# Designing a minibinder against RimM

The target is ribosome maturation factor RimM from Pseudomonadota.

Target sequence: MTERKQGAARPLNRPLVQPQGEPQKACKLPAALLYADPLPEDLVEVGYIGAAYGIRGWIKVLPHADDASALLHARRWWLLAPPQAGLVAADASRAQPVCVKIAQSREHSGTVVAQASGVADRNLAEALKGRRVWIRRADFPAPEEDEFYWVDLIGCTVSNEQGELLGEVSGLIDNGAHQILQVACVLPDGKAGERLIPFVDAFLRSVDTAGKRIVVDWGLDY

Starting binder sequence: SFKPASFDQLDRMNDNIMKIKDKEAKEDAGDLFEKVIEGEGILEKYKLTSKYYYDKIEKGEISEEDKKALISFFNIVEEYIKEQ

Structure prediction before any mutation:
């Protein structure tokens, strides 16, 4: 290790005492909000809690997608701690899932501001900051005709009109103009491959999300 | 009903409310902010709240710190109302 620069050397390495926080007690989450059962298997992460608003426990939620319809429609949210990088066992109750009923919500310029039952003051709302918002797929609004949620397309088999299997949807790409199915397949040499099939009317022949099947006008050699 | 407020407007309103020290003033500002969030009853609540607190400010009944926070909060609400 090279010698420190003059004048830029910092840091003393004596142990630091943690800064004393304000003397105010940390707000515990009420037991009624804590969720002890196994989580529903169809939860979809749709956003995260960014701030408490006002003095009556309103919370700001930042949607992950441009469309906040699931947040505005669903009456029950699961609020899960973020991935474990921040989960040190200083307070185990912060790791426990929270489930809340939503009394009201409204969209404001790409965010959702919500009032949850049992979260009636700012201290409780602040305790929820940073949690990810999960909603059951079953609680999403019905899609409009000819619209499909990406989560419903993942795992669909993709075949062409000749009955040839093209693969299975592993993801989607949005290139700004349209969406493209990422179709995982096995290439002729036996190696894993991927077909990129535009998700547009010109190539789509049928989409059956309940049956997990998509039929396209697309050749094996494309 | 009123068009939604911008993200920046809501954050700035909230920040100024939290600076208010007087409990009654903080609650009254919070009640107006709730109307902004809900998108209804904003004009009526604004008129009543701003009249009451501008009168108290004129009479010297509000601390200088709370006066700054209240005026800043009302200015942002007025900005939002003008955009409607």
């Amino acid at each position: 290790m090279t010698e420190r620069k003059q004048g830029a050397a910092r840091p003393l390495n004596r142990p630091l005492v943690q800064p004393q926080g304000e003397p105010q007690k940390a707000c515990k989450l009420p037991a009624a909000l804590l969720y002890a059962d196994p989580l529903p298997e169809d939860l979809v992460e749709v956003g995260y809690i960014g701030a408490a608003y006002g003095i009556r426990g309103w919370i700001k939620v930042l949607p992950h997608a441009d469309d906040a319809s699931a947040l505005l429609h669903a009456r029950r949210w699961w609020l899960l701690a973020p991935p474990q990088a921040g989960l040190v066992a200083a307070d185990a109750s912060r790791a426990q899932p929270v489930c809340v009923k939503i009394a009201q919500s409204r969209e404001h310029s790409g965010t959702v501001v919500a009032q949850a039952s049992g979260v009636a003051d700012r201290n409780l709302a602040e305790a929820l900051k940073g949690r990810r918002v999960w909603i059951r797929r079953a609680d999403f609004p019905a899609p409009e005709e000819d619209e499909f949620y990406w989560v419903d397309l993942i795992g669909c088999t993709v075949s062409n009109e000749q009955g040839e299997l093209l693969g299975e949807v592993s993801g989607l790409i949005d290139n700004g103009a349209h969406q493209i199915l990422q179709v995982a397949c096995v290439l002729p040499d036996g190696k894993a491959g991927e077909r990129l099939i535009p998700f547009v009317d010109a190539f789509l022949r049928s989409v059956d999300t309940a049956g997990k099947r998509i039929v396209v006008d697309w050749g094996l050699d494309y | 009903s009123f068009k939604p407020a911008s993200f920046d407007q809501l954050d700035r309103m909230n920040d100024n409310i939290m600076k208010i020290k007087d409990k009654e003033a903080k609650e009254d500002a919070g009640d107006l902010f709730e109307k902004v969030i809900e998108g209804e009853g904003i004009l009526e609540k604004y008129k009543l709240t701003s009249k009451y607190y501008y009168d108290k400010i004129e009479k010297g009944e509000i601390s200088e710190e709370d006066k700054k926070a209240l005026i800043s909060f009302f200015n942002i609400v007025e900005e939002y109302i003008k955009e409607q």

All structures and binding outcomes here are computational predictions, and none comes from an assay.

1. The swap E38→M, in the binder's second helix, is predicted to strengthen binding greatly. The glutamate rests against target W58, and methionine keeps that contact while also reaching target Q104. A flexible, uncharged side chain probably suits the tryptophan ring better than a carboxylate, which is costly to withdraw from water. This mutant replaces the starting design as the incumbent, the best design so far and the one that receives the next swap.

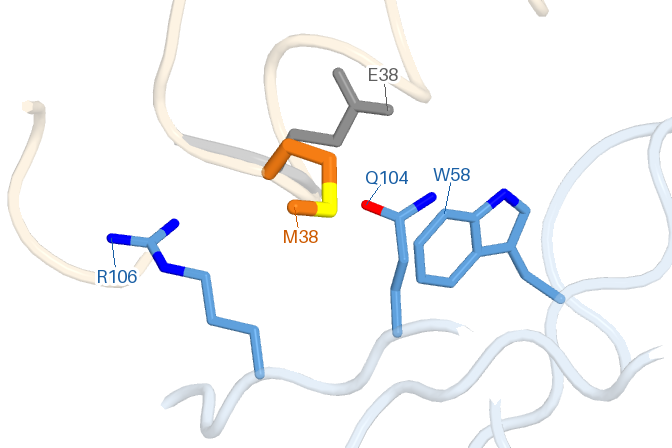
Binder swap E38→M, with the old side chain in gray, the new one in orange, and target W58, Q104 and R106 in blue. Only one of the repeated predictions is pictured each time, with dashes for its possible hydrogen bonds; the text counts only contacts that most of the models share.

2. With L10→F in its first helix, the binder is predicted to bind far worse. Leucine lies against target Y53 and H108. Phenylalanine touches the same pair, and binder M38 even gains a backbone hydrogen bond to target R106, so the contacts alone do not explain the loss. The larger, rigid ring may fit poorly in a space that suits leucine.

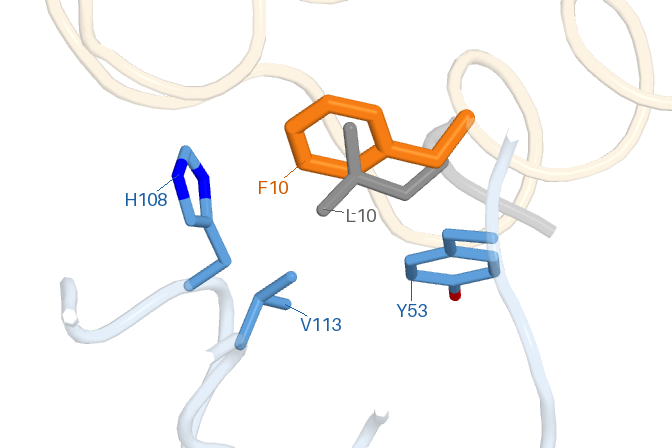
Binder swap L10→F, shown with target Y53, H108 and V113.

3. The L10→K mutant is expected to be a much weaker binder. Where leucine sits against target Y53 and H108, lysine leaves the binder without a reliably modelled placement, so its contacts cannot be read. A plausible cause is the cost of putting a charged amine into a sheltered spot beside two rings.

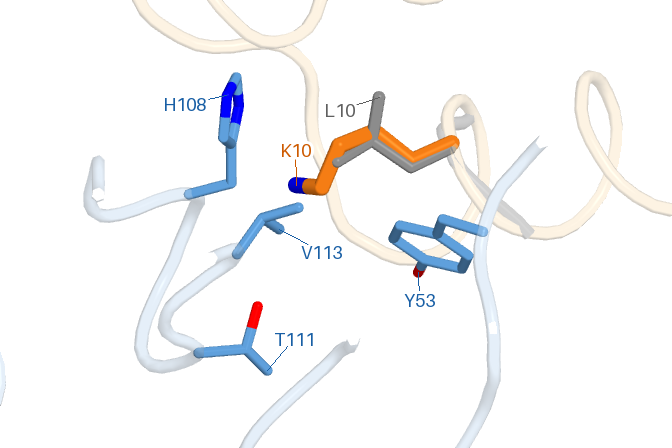
The L10→K mutant laid onto the incumbent's pose, with target Y53, H108, T111 and V113.

4. Swapping F2→L in the binder's opening loop is expected to hurt. Both residues hydrogen-bond to target R106 through their backbone, so no lost contact accounts for the result. The aromatic ring may help the loop hold its shape, and the incumbent keeps it.

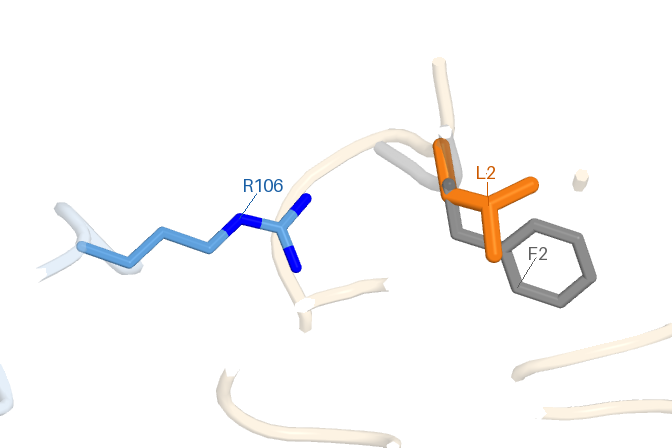
Binder swap F2→L beside target R106, with the old binder laid onto the new pose.

5. In the first helix, L10→A is predicted to weaken binding sharply. The complex no longer has a dependable modelled arrangement. Alanine is nonpolar and favors helices, but its lone methyl group is probably too short to reach target Y53 and H108 as leucine does. Taken with phenylalanine and lysine, it suggests that size and shape matter here as well as nonpolar character.

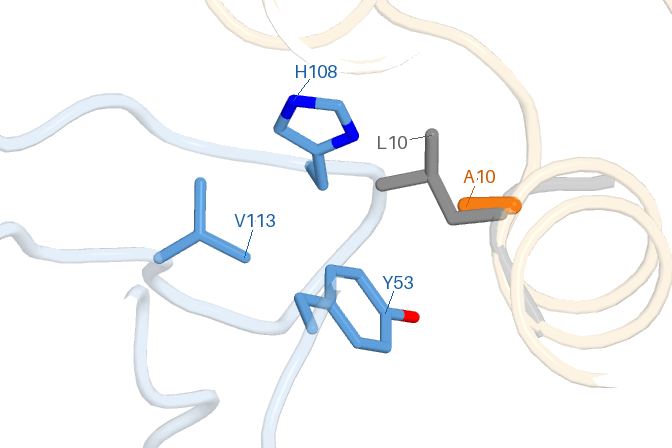
Binder swap L10→A, shown with target Y53, H108 and V113.

6. One helical turn along, N14→F gives a mutant predicted to bind much worse. In the incumbent, the asparagine lies against target Y53 and hydrogen-bonds to target R122 and to the backbone of target A52 and G54. With phenylalanine, no trustworthy pose emerges. An amide can both donate and accept hydrogen bonds, so replacing it with a bulky hydrocarbon ring likely strands those polar partners and crowds the site.

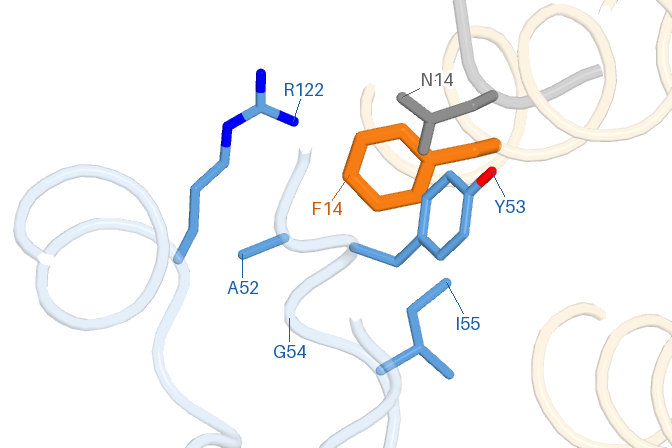
Binder swap N14→F, shown with target A52, Y53, G54, I55 and R122.

7. Near the start of the first helix, F7→I is expected to help. The incumbent's phenylalanine only grazes target Y53 and S109, whereas isoleucine settles against target H108 and T111. Farther along the helix, binder M18 picks up a contact with target I55. The compact, branched side chain seems to fit this surface more closely than the ring, a reminder that a larger residue need not pack better. This mutant becomes the incumbent, carrying both I7 and M38.

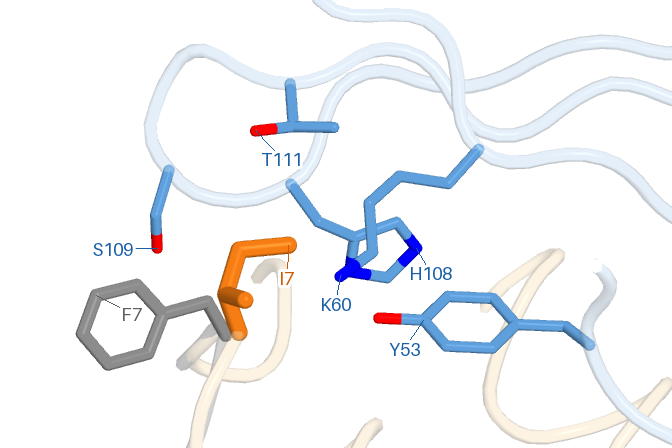
Binder swap F7→I with target Y53, K60, H108, S109 and T111, the old binder laid onto the new pose.

8. Made again in the new incumbent, L10→F is predicted to bind far worse. Phenylalanine still meets target Y53 and H108, as leucine does. Binder N14 gains a hydrogen bond to the backbone of target A52, and the backbone of binder M38 gains one to target R106. However, binder F2 and A5 lose their backbone bonds to target R106 and H108 respectively, and binder M18 parts from target I55. The ring may be accommodated only at its neighbors' expense.

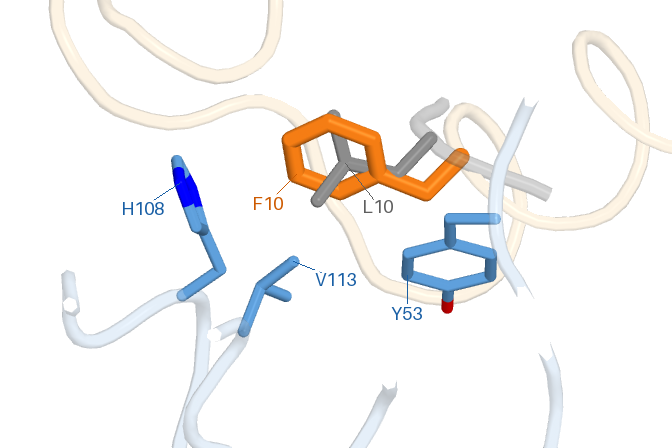
Binder swap L10→F in the I7 background, shown with target Y53, H108 and V113.

9. The swap L10→P is expected to hurt badly. Proline retains leucine's contacts with target Y53 and H108, but the binder shifts on the target. Binder D11 and I37 form new contacts with target Y53, and binder N14 bonds to the backbone of target A52. Meanwhile the opening loop lets go: binder F2 loses its bond to target R106, and binder P4 and A5 lose their hold on target H108. Proline lacks the backbone NH used in helical hydrogen bonding, so a distorted first helix is a likely cause. Leucine stays.

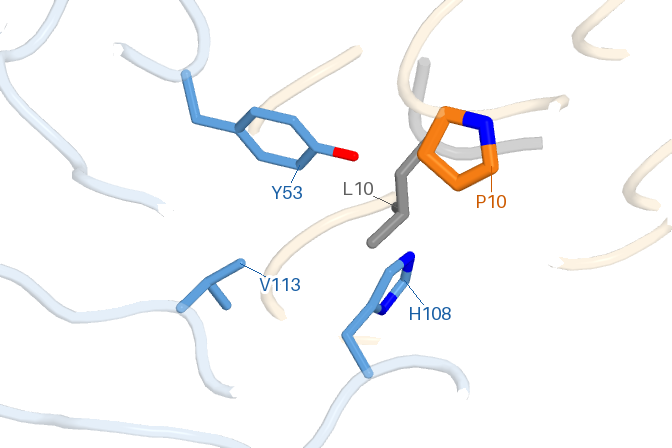
Binder swap L10→P, shown with target Y53, H108 and V113.

10. In the second helix, D31→Q leaves predicted binding about the same. The aspartate forms a salt bridge with target R56, while the neutral glutamine finds no lasting partner. Binder E27 takes over the bridge, giving up its contact with target I55. A neighboring acid thus appears to cover for the missing charge. The incumbent keeps D31.

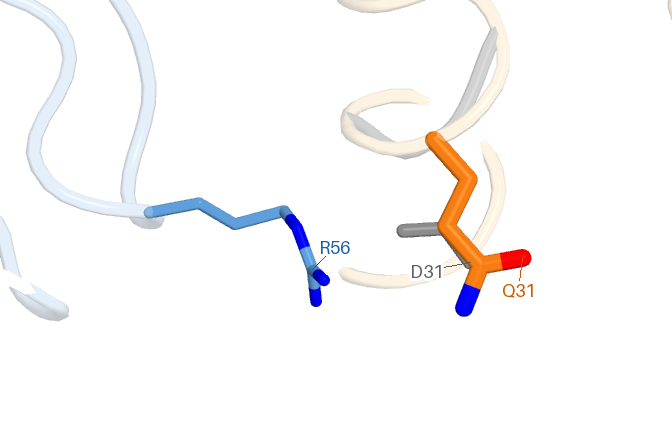
Binder swap D31→Q beside target R56, with the old binder laid onto the new pose.

11. The Y80→L mutant, altered in the fourth helix, is expected to bind about as well as the incumbent. Tyrosine only brushes target R106, and leucine makes no consistent contact. Elsewhere, binder I7 gains a contact with target K60 as binder M18 loses one with target I55. The tyrosine probably contributes little to the interface, and the swap is not carried forward.

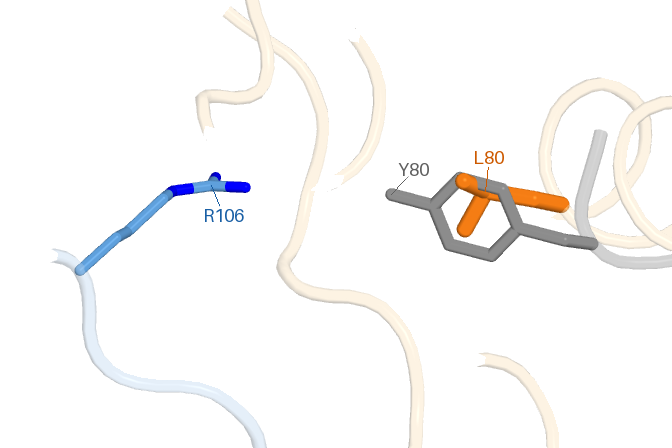
Binder swap Y80→L, shown with target R106.

12. In the opening loop, K3→R makes no appreciable difference to predicted binding. Lysine and arginine each make only glancing contact with target R106. The swap preserves the positive charge and adds no interaction, which fits the unchanged outcome. The incumbent retains lysine.

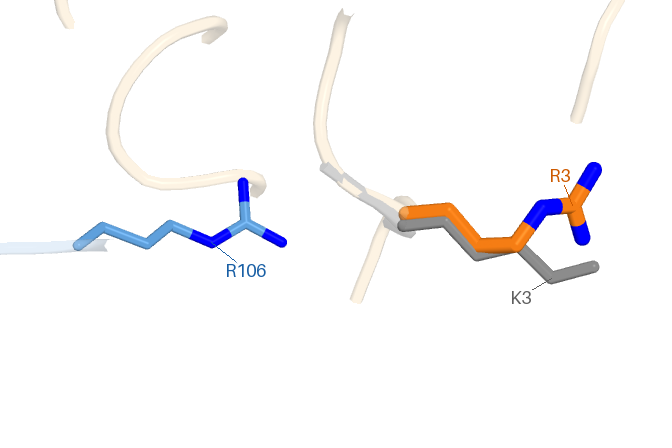
Binder swap K3→R, shown with target R106.

13. Where that loop meets the first helix, S6→Q is predicted to weaken binding greatly. Serine scarcely reaches target S109 and glutamine has no stable target contact, yet the whole binder moves. As with proline at position 10, binder F2, P4 and A5 lose their contacts with target R106 and H108. New contacts from binder D11 and I37 to target Y53, and from binder N14 to target A52, do not compensate. Serine often caps the start of a helix by hydrogen-bonding to its exposed backbone, and it may position the loop that way here.

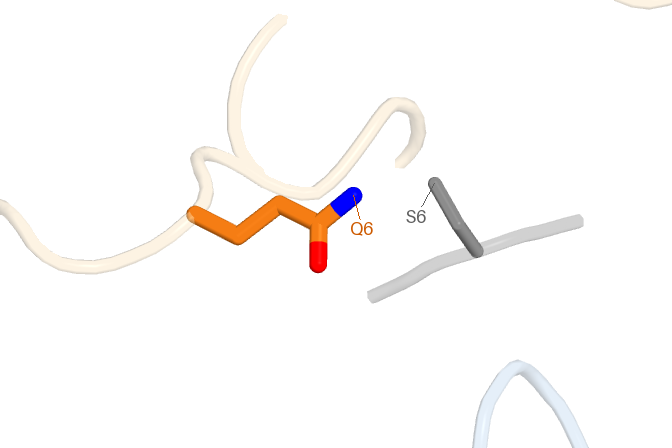
Binder swap S6→Q, with the old binder laid onto the new pose and no target residue near enough to draw.

14. Reversing a charge in the second helix with E24→R has essentially no effect on predicted binding. The glutamate lies against target R10 and forms a salt bridge with it, while the new arginine holds no steady contact. That bridge is outside the main site and seems dispensable, perhaps because water competes well for exposed charges. The swap is not kept.

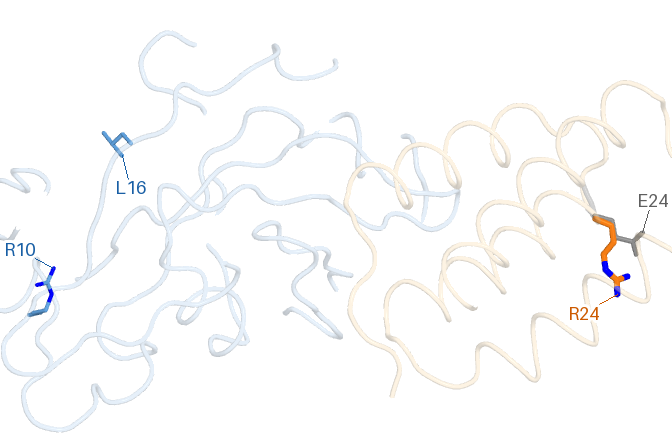
Binder swap E24→R, shown with target R10 and L16.

15. A neutral swap at the same position, E24→Q, is predicted to leave binding roughly unchanged. Glutamine also gives up the packing and salt bridge with target R10. Negative, positive and neutral side chains all fare alike here, which supports the view that this pairing adds little. Binder E24 remains.

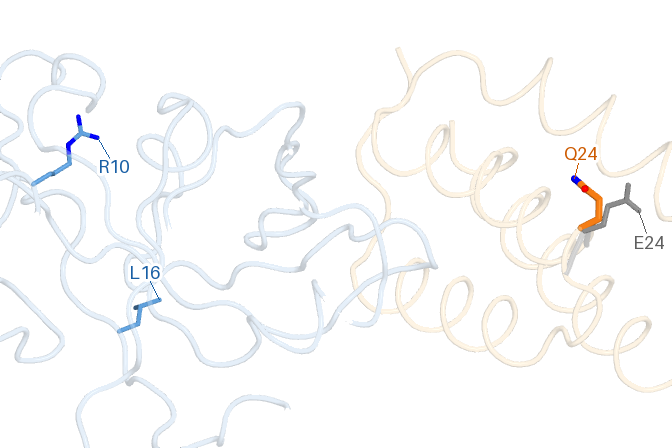
Binder swap E24→Q, shown with target R10 and L16.

16. The third-helix mutant K45→Q is expected to be a weaker binder. Lysine and glutamine both just skim target P11 and L12, so the contacts offer no explanation. Lysine's charge might support the binder's own fold or act over a longer range, but this is conjecture. The incumbent stands.

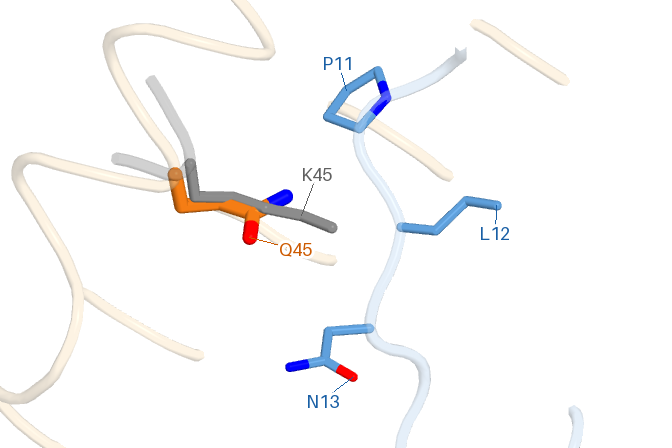
Binder swap K45→Q, shown with target P11, L12 and N13.

17. With G30→N in the second helix, the binder is predicted to bind better. Glycine, having no side chain, makes no persistent contact with the target. Asparagine reaches target I55, resting against it and hydrogen-bonding to its backbone. The gain plausibly comes from filling an empty spot with a group that can satisfy an exposed backbone partner. This mutant becomes the incumbent, adding N30 to I7 and M38.

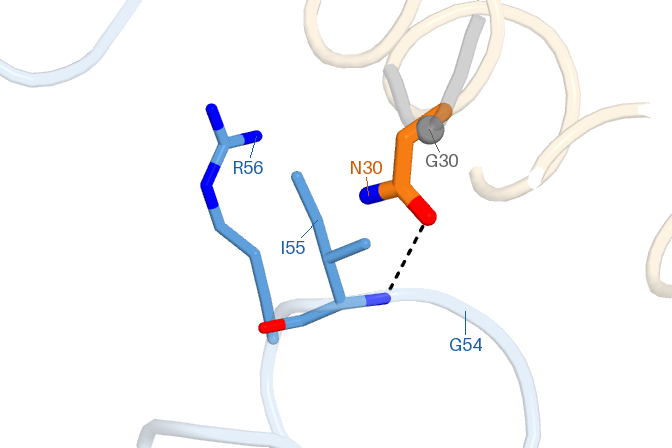
Binder swap G30→N, shown with target G54, I55 and R56.

18. A turn farther along that helix, E34→R is expected to hurt severely. The glutamate both lies against target W58 and hydrogen-bonds to it, presumably through the ring's NH. The arginine mutant cannot be placed on the target with confidence. Arginine's side chain cannot accept that hydrogen bond, and it may also be repelled by nearby target R56. The incumbent keeps E34.

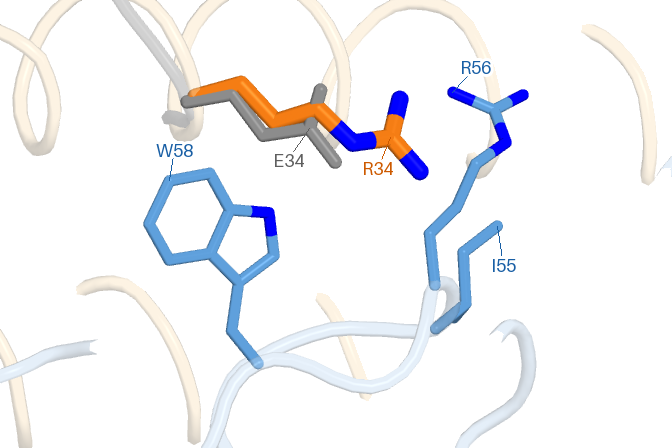
The E34→R mutant laid onto the incumbent's pose, with target I55, R56 and W58.

The best design overall combines E38→M, F7→I and G30→N. It is predicted to bind far better than the starting design, and its interface is modelled with confidence.

Final binder sequence: SFKPASIDQLDRMNDNIMKIKDKEAKEDANDLFEKVIMGEGILEKYKLTSKYYYDKIEKGEISEEDKKALISFFNIVEEYIKEQ

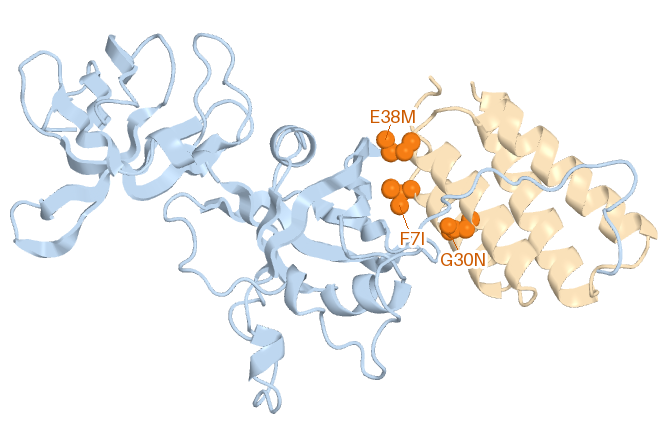
The final complex, with the target in pale blue, the binder in pale orange, and the side chains that differ from the start as orange spheres.

Against RimM, the predictions favor well-fitted nonpolar side chains around target Y53, W58 and H108. Binder position 10 is best served by leucine, since phenylalanine, lysine, alanine and proline are all predicted to bind far worse. Isoleucine is preferred to phenylalanine at binder position 7, and methionine to glutamate at 38, where it finally lies against target W58, Q104, S105 and R106. Binder M18, F33 and I37 add further packing, though no swap tests them.

The predictions also favor polar side chains matched to specific partners: asparagine at binder position 14 for target R122 and the G54 backbone, asparagine at 30 for the target I55 backbone, and glutamate at 34 for target W58. Binder D11 and D31 pair with target K60 and R56 respectively, although the first is untested and the second appears replaceable when another acid is nearby.

Finally, the predictions favor keeping binder F2, S6 and K45, with the opening loop lying along target R106 and H108. The changes to avoid are a bulky ring at binder position 14, arginine at 34, and swaps that dislodge that loop. Those tried at binder positions 3, 24 and 80 make little predicted difference.